Scientist: How can a nanobody fit a site whose helices and loops mix oily side chains, which tend to avoid water, with acidic ones, which are costly to bury? The target is the antitoxin Xre/MbcA/ParS-like toxin-binding domain-containing protein from Nocardioides.

Target sequence: MTGGQVHEMAEVVGPFWSEARAVAALGVSAETVASRRDSGTILALPTNDGVLVYPVDQFQKVGGGGDDVEVKPALLPFLRALRGFDPWAVAVLLHTPAPELDGATPLGWLSDGGAPDTLTRLGEVVAREWASSGPPSVGH

Starting nanobody: QVQLVESGGALVQPGGSLRLSCAASGFTPVPLQARWYRQAPGKEREWVAGMRIFNGSVSYEDSVKGRFTISRDDARNTVYLQMNSLKPEDTAVYYCNVLMLRAYWGQGTQVTVSS

Co-folded model of the target and the binder:
């Protein structure tokens, strides 16, 4: 295994928060963040030493003007559809242009006001493609 | 557009070695996994080896473990399959496969192991 591959993906997917920073920004307990990881409602990425980092681009400010954030609600069905697959693959996918999104990335699609259901359908298509393309996924 | 071109297939004698290459272009932003499959005459296509680009982890089908090695040239966007101790049952068309949104396939390269 070489460190260059992790560095290459990190340049695409970053920036990141530590777990402590994500917990503080979300305004919930670390236990709640762990539960969300297990249910596929937050994206966390293991670094080479097994420490989890959180891509910042999944978050948006909570309405009402406070400092707290939430995972973009429109992203949740997409993340749930891809639960159990390699989280780095999911993170890279969020930055990957897709013909189904008229050439936008998933994050760009949502940012441009694109319909969340279109993104959810893409997630379901990708999940089927990933499940059928090699050895069984780890998340079965 | 993603393009995958395999090369390196040849006729070799049992016990021989061969290195296959898969040149990849058009990935945006980066590929997620690289894999090799093979299809022998009259058989279903089967997975042979895979690499997760994220961490470089590799895996192999049991019949090729210890004989085949998948690797990647970080600078050239090329994936290799080093095949050692080749046996007649390794005779097949070998396909490069790369996973992003979907799986992309090369056109295949013929490997023939025969006396």
């Amino acid at each position: 295994m070489t460190g260059g591959q992790v560095h290459e993906m990190a340049e695409v997917v970053g920036p990141f928060w530590s777990e402590a920073r994500a917990v503080a920004a979300l305004g919930v307990s670390a236990e709640t963040v762990a539960s969300r990881r297990d249910s596929g409602t937050i994206l966390a990425l293991p670094t080479n030493d097994g420490v989890l980092v959180y891509p910042v681009d999944q978050f948006q400010k909570v309405g009402g003007g406070g400092d707290d954030v939430e995972v973009k609600p429109a992203l949740l069905p997409f993340l749930r559809a891809l639960r159990g697959f390699d989280p780095w693959a999911v993170a890279v996918l969020l930055h990957t242009p897709a013909p189904e999104l008229d050439g936008a990335t998933p994050l760009g699609w949502l940012s441009d006001g694109g319909a969340p259901d279109t993104l959810t359908r893409l997630g379901e298509v990708v999940a089927r493609e990933w499940a059928s393309s090699g050895p069984p996924s780890v998340g079965h | 557009q993603v393009q995958l071109v395999e090369s390196g297939g040849a006729l070799v004698q049992p016990g021989g070695s061969l290195r296959l290459s898969c040149a990849a272009s058009g990935f945006t932003p980066v590929p997620l996994q690289a894999r090799w499959y093979r299809q022998a005459p009259g058989k279903e296509r089967e997975w042979v080896a895979g690499m997760r680009i994220f961490n470089g982890s590799v895996s192999y089908e049991d019949s090729v473990k210890g004989r085949f090695t998948i690797s990647r040239d970080d600078a050239r966007n090329t994936v290799y399959l080093q095949m050692n101790s080749l046996k007649p049952e390794d005779t097949a068309v070998y396909y490069c496969n790369v996973l992003m949104l979907r799986a992309y396939w090369g056109q295949g390269t013929q490997v023939t192991v025969s006396s």

Colleague: Structures and outcomes here are all computed, with nothing measured in a lab. Numbering is sequential along each chain, not an antibody scheme, and each step modifies the best design so far.

Scientist: I'm curious whether R52N/L101F leaves the target more firmly bound in the predictions.

Colleague: Yes, more firmly, so both substitutions carry forward. The starting nanobody has no reliable pose. Now N52 in CDR2 hydrogen-bonds to target D86, and F101 in CDR3 nestles against target L93, T96, A98, P106, L122 and V126. A broad ring plausibly fills this largely nonpolar patch better than leucine, though neither substitution can claim the gain alone.

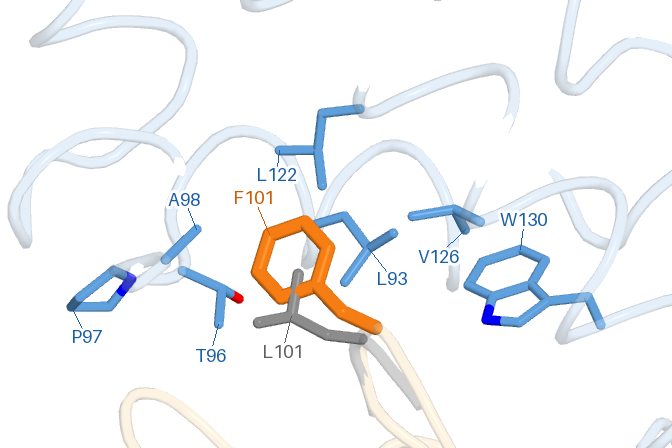
L101F, with the old side chain gray, the new one orange, and target residues including L93, T96 and V126 blue. The close-ups each come from a single predicted structure, whose polar contacts are dashed; a bond that most other predictions lack is treated as absent in the text.

Scientist: Rank V30I against the best design so far for predicted binding.

Colleague: They look equivalent, so valine stays. Either CDR1 side chain rests against target E8, and the extra carbon finds no new partner.

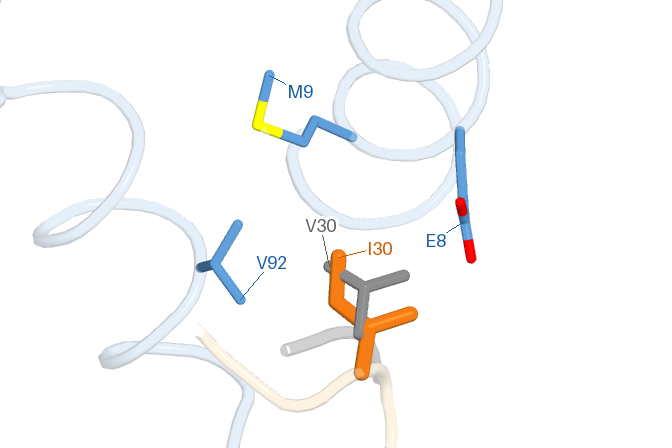
V30I with target E8, M9 and V92.

Scientist: True or false: T28M/P29Q/F101L weakens predicted binding.

Colleague: True, it is predicted to be much weaker, with no dependable pose. Beforehand, CDR1's T28 touches target P97, and its P29 meets target V12, V92 and T96. Flexible, polar glutamine may suit that surface less than rigid proline, while position 101 also loses its ring. Their shares are unclear.

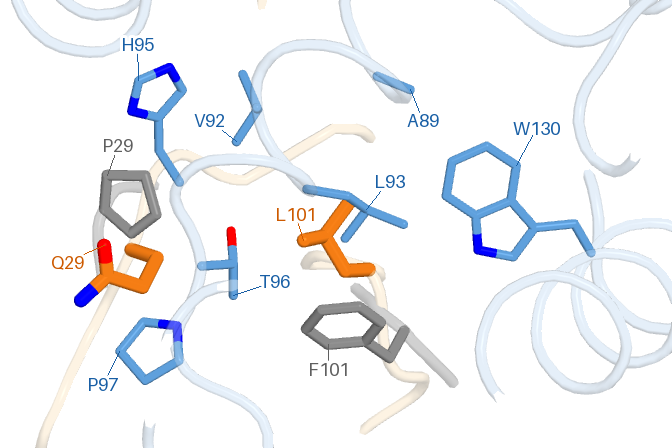
F101L and P29Q overlaid on the earlier pose, with target V92, L93 and T96.

Scientist: Tell me what V30A/L32F does to modelled affinity.

Colleague: It leaves it about unchanged, and neither is kept. In CDR1, alanine lets go of target E8, while F32 meets the same target residues as leucine: A89, V92, L93 and W130. Binder D74 gains a hydrogen bond to target Q5. Position 32 seems to have room for a ring, though gains and losses could cancel.

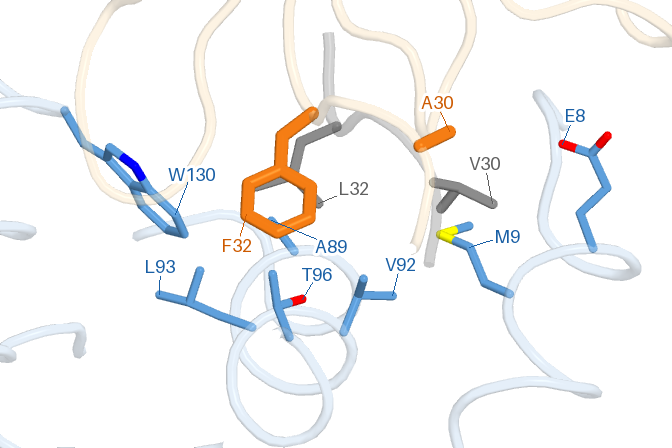
L32F and V30A with target E8, V92 and W130.

Scientist: Is R35E/F101L expected to hold the target more firmly?

Colleague: No, less firmly, and its placement becomes uncertain. R35 in CDR1 donates a hydrogen bond to the backbone of target S133, a job charged glutamate cannot do. Losing the ring at binder position 101 may contribute too.

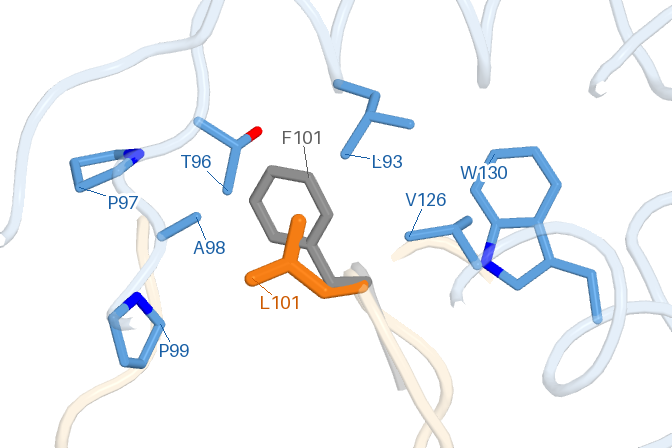
F101L with target L93, T96 and V126.

Scientist: Which has stronger predicted binding, F101V or the best design so far?

Colleague: The best design so far. This isolates position 101, and with valine no convincing pose emerges. It is nonpolar but probably too short to span the target patch from L93 to V126.

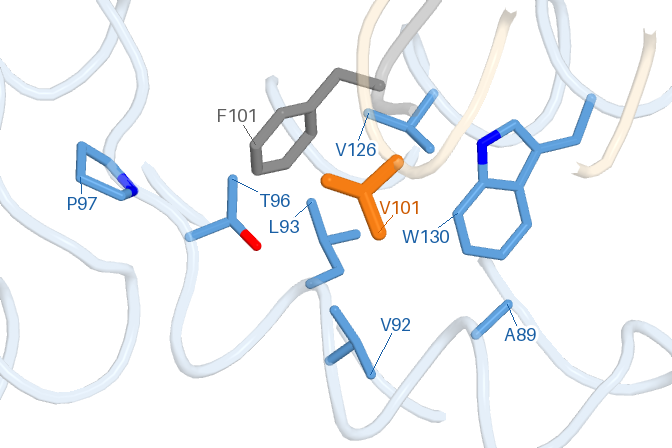
F101V with target L93, V126 and W130.

Scientist: True or false: T28L/F54W/L99R makes a weaker binder in the predictions.

Colleague: True, it becomes weaker, without a clear pose. F54 in CDR2 lies against target M9, W88, A89 and V92, and L99 in CDR3 against target W130. Tryptophan might crowd the first site, and arginine brings charge to a nonpolar contact, but neither effect is separable from T28L.

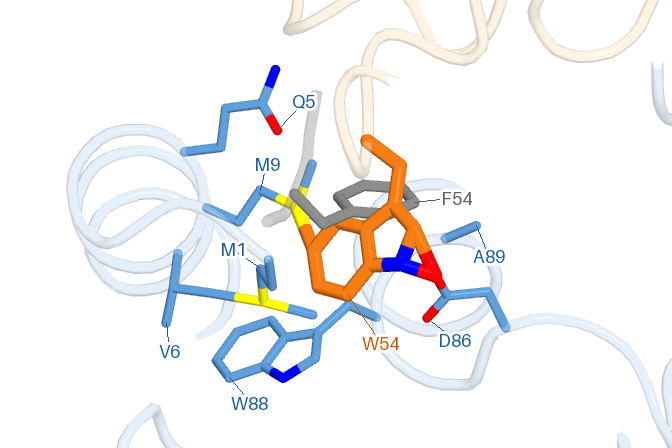
F54W with target M9, D86 and W88.

Scientist: What does T28Q do to computed affinity?

Colleague: It barely moves, so threonine stays. T28 leans on target P97, whereas glutamine only grazes target T96 and P97. That packing apparently contributes little.

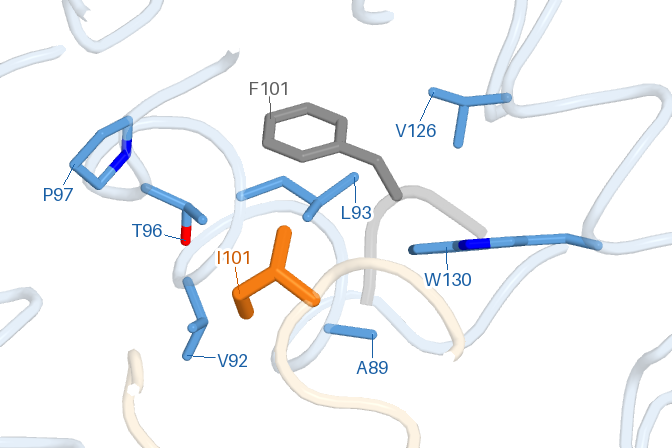
F101I overlaid on the earlier pose, with target L93, T96 and V126.

Scientist: That question comes out of turn: the step preceding T28Q is N52S/F101I, on the same design. Does it give a firmer predicted hold?

Colleague: No, a looser one, with no trustworthy pose. Serine may be too short to keep asparagine's hydrogen bond to target D86, and branched isoleucine may fit poorly where the flat ring sits. Either could matter. Neither step changes the best design so far.

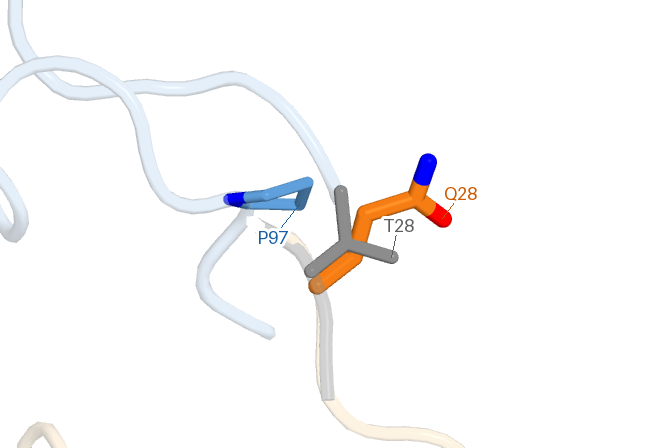
T28Q with target P97.

Scientist: Rank F54W/L99V/F101M against the best design so far.

Colleague: The best design so far is predicted to bind far more strongly, and the variant cannot be placed reliably. It enlarges the ring beside target W88, shortens the side chain against target W130, and swaps binder F101 for flexible methionine. All remain hydrophobic, which suggests that shape matters as well as oiliness.

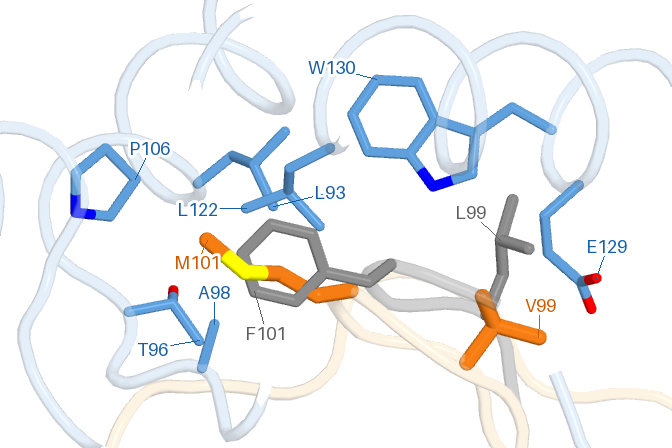
F101M and L99V with target L93, L122 and W130.

Scientist: True or false: F54Y weakens modelled binding.

Colleague: False, modelled binding strengthens, and Y54 carries forward. The ring keeps target M9, W88 and A89, gives up V92, and now touches and hydrogen-bonds to D86. It also meets target H7, with a backbone hydrogen bond, while binder V30 reaches target M9. Tyrosine likely suits this spot by offering a ring to nonpolar neighbours and a hydroxyl to the acid.

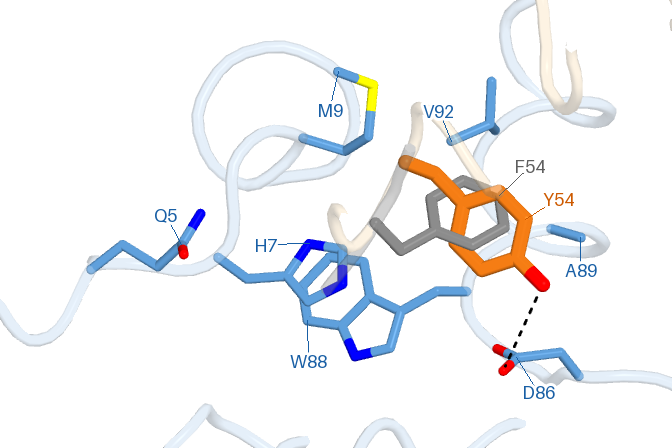
F54Y with target H7, M9, D86 and W88.

Scientist: Tell me what Y54R/F101I does to predicted affinity.

Colleague: It lowers it sharply, leaving no credible pose. Arginine could in principle pair with target D86, but both binder positions lose aromatic packing, which probably outweighs any such attraction.

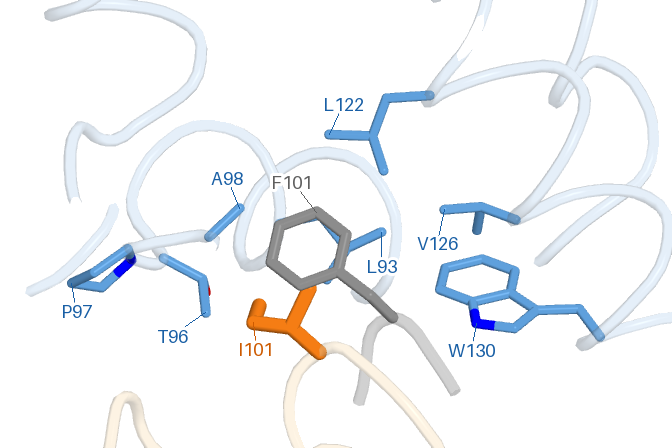
F101I overlaid on the earlier pose, with target L93, L122 and V126.

Scientist: I wonder whether M100G/R102G is predicted to grip more firmly.

Colleague: No, less firmly. In CDR3, position 100 keeps its backbone hydrogen bond to target W130 but stops touching T96. Position 102 loses its salt bridge to target E100 and only brushes E129. The pose shifts, and CDR1 loses contacts with target P97, V12 and M9. Adjacent glycines may loosen the loop besides removing side chains.

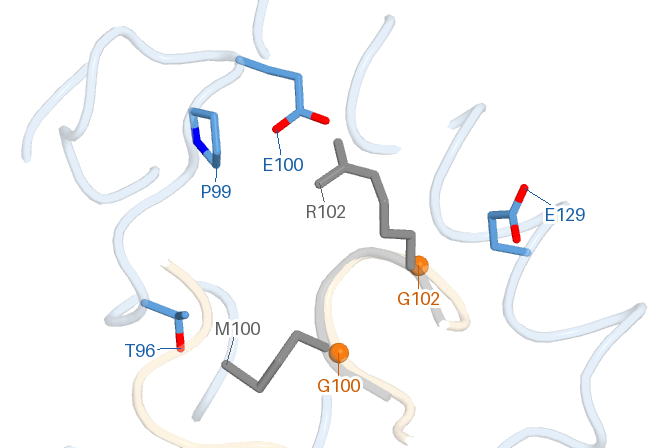
M100G and R102G with target T96, E100 and E129.

Scientist: How does Y54F/L99A/F101Y rank against the best design so far?

Colleague: Far lower in predicted binding, with its pose unresolved. It removes the hydroxyl near target D86, trims the leucine against target W130, and adds a hydroxyl at the mostly oily patch around target L122. Burying that group unpaired could be costly, but this step doesn't isolate it.

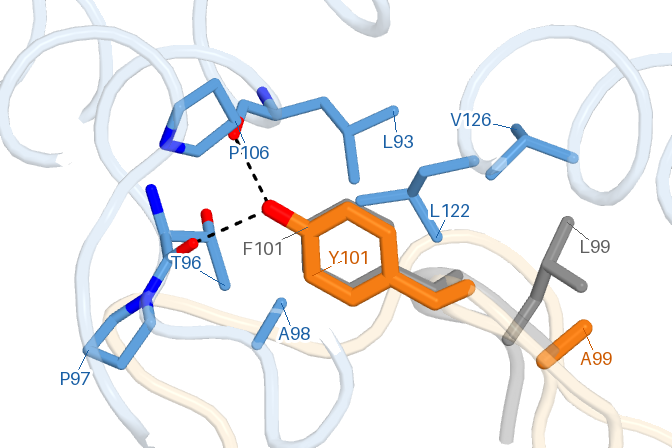
F101Y and L99A with target L93, P106 and L122.

Scientist: True or false: L99A/R102W weakens the expected binding.

Colleague: True, greatly, and no reliable pose remains despite binder F101 being intact. Alanine probably falls short of target W130, and tryptophan cannot replace arginine's salt bridge to target E100.

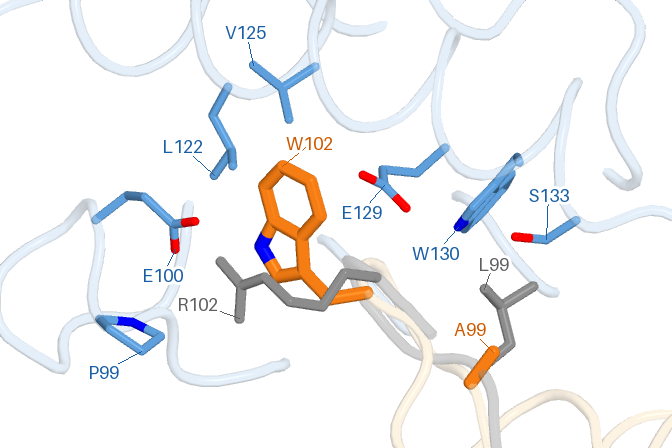
R102W and L99A overlaid on the earlier pose, with target E100, E129 and W130.

Scientist: What does L32F/L99H/F101I do to modelled affinity?

Colleague: It lowers it steeply, and the placement is uncertain. L32F is tolerated alongside V30A, so suspicion falls more on polar histidine beside target W130 and the missing ring at binder position 101, though that is inference.

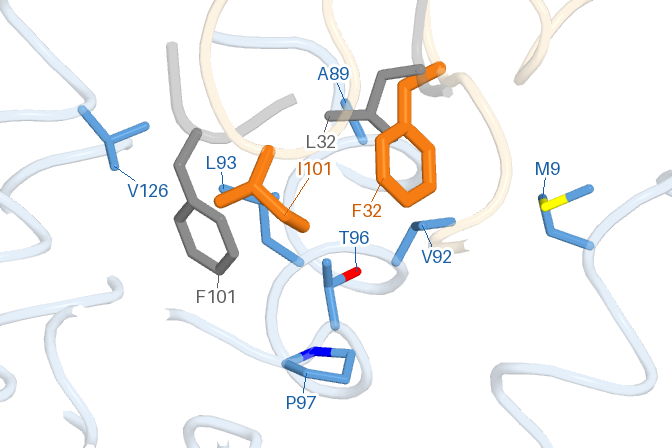
F101I and L32F overlaid on the earlier pose, with target V92, L93 and V126.

Scientist: Does Q33F/I53G/S59I leave the target more firmly bound in the predictions?

Colleague: Yes, far more firmly, and all three carry forward. Binder Q33 and S59 have no steady partners, but F33 in CDR1 meets target A89 and W130, and I59 in CDR2 meets target P136. G53 in CDR2 gives up a faint touch on target E8. Binder T28, L32 and M100 lose target P97, A89 and T96, respectively. The new nonpolar packing plausibly outweighs those losses, but credit belongs to the set.

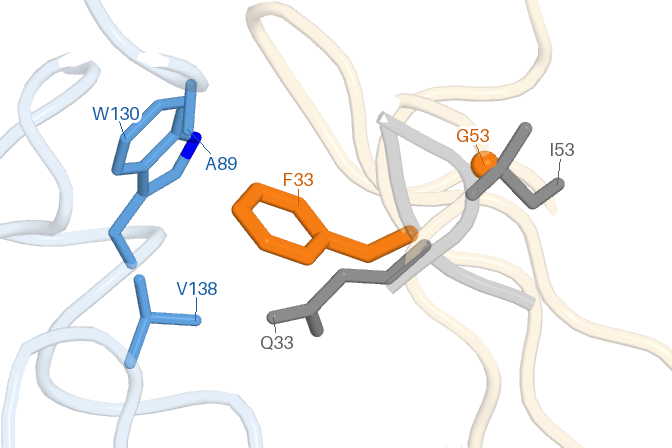
Q33F and I53G with target A89, W130 and V138.

Scientist: Rank Y54F/N55S against the best design so far.

Colleague: The best design so far is predicted to bind much more strongly. F54 regains target V92 but loses D86 and its hydrogen bond. In CDR2, S55 trades a slight touch on target D86 for a backbone-to-backbone hydrogen bond with target T2. Binder R72 gains target Q5, but binder P29 loses target T96, and binder L32 and F33 both lose target W130. The result fits a useful tyrosine hydroxyl, although N55S may share the blame.

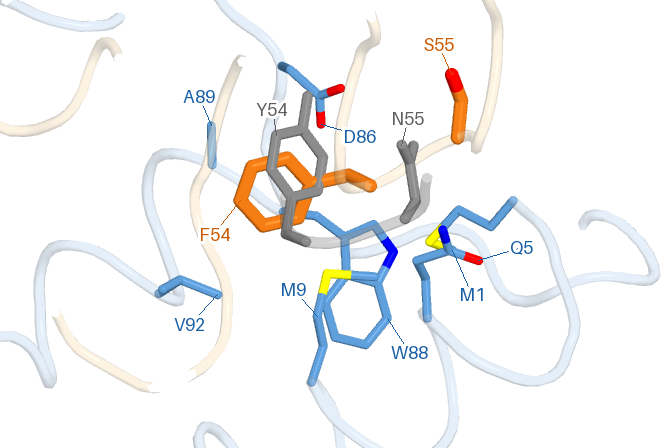
Y54F and N55S with target M9, D86, W88 and V92.

Scientist: Which design is best overall?

Colleague: The one carrying Q33F/R52N/I53G/F54Y/S59I/L101F. It has a confidently modelled interface and far better predicted binding than the start.

Its sequence: QVQLVESGGALVQPGGSLRLSCAASGFTPVPLFARWYRQAPGKEREWVAGMNGYNGSVIYEDSVKGRFTISRDDARNTVYLQMNSLKPEDTAVYYCNVLMFRAYWGQGTQVTVSS

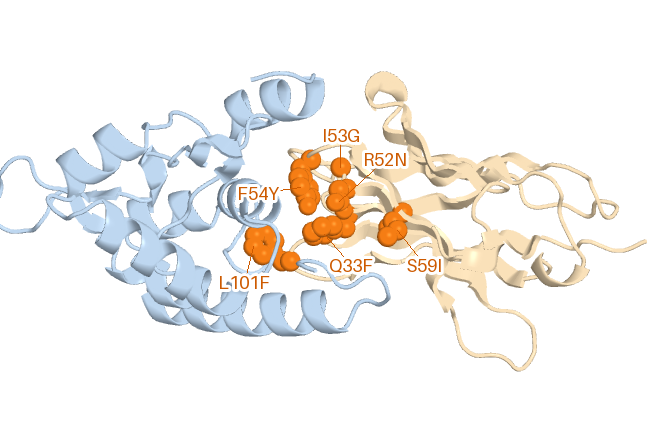
The final complex, with the target pale blue, the binder pale orange, and side chains that differ from the start as orange spheres.

Scientist: What does this target want from a binder?

Colleague: The predictions favor phenylalanine at 101 for the target patch around L93, L122 and V126, and tyrosine at 54 to lie against target M9 and W88 while hydrogen-bonding to D86. Single substitutions support both choices.

With less direct evidence, they favor nonpolar L32, F33 and L99 around target W130, P29 against target V12 and V92, and I59 and framework W47 at target P136. Binder R35 and framework Y37 hydrogen-bond to the backbone of target S133, and binder M100 makes a backbone hydrogen bond to target W130.

Binder positions 28 and 30 tolerate the single substitutions tried. The predictions disfavor shrinking F101, along with combinations that otherwise replace it, remove Y54's hydroxyl, make position 99 smaller or polar, or strip positions 100 and 102 to glycine.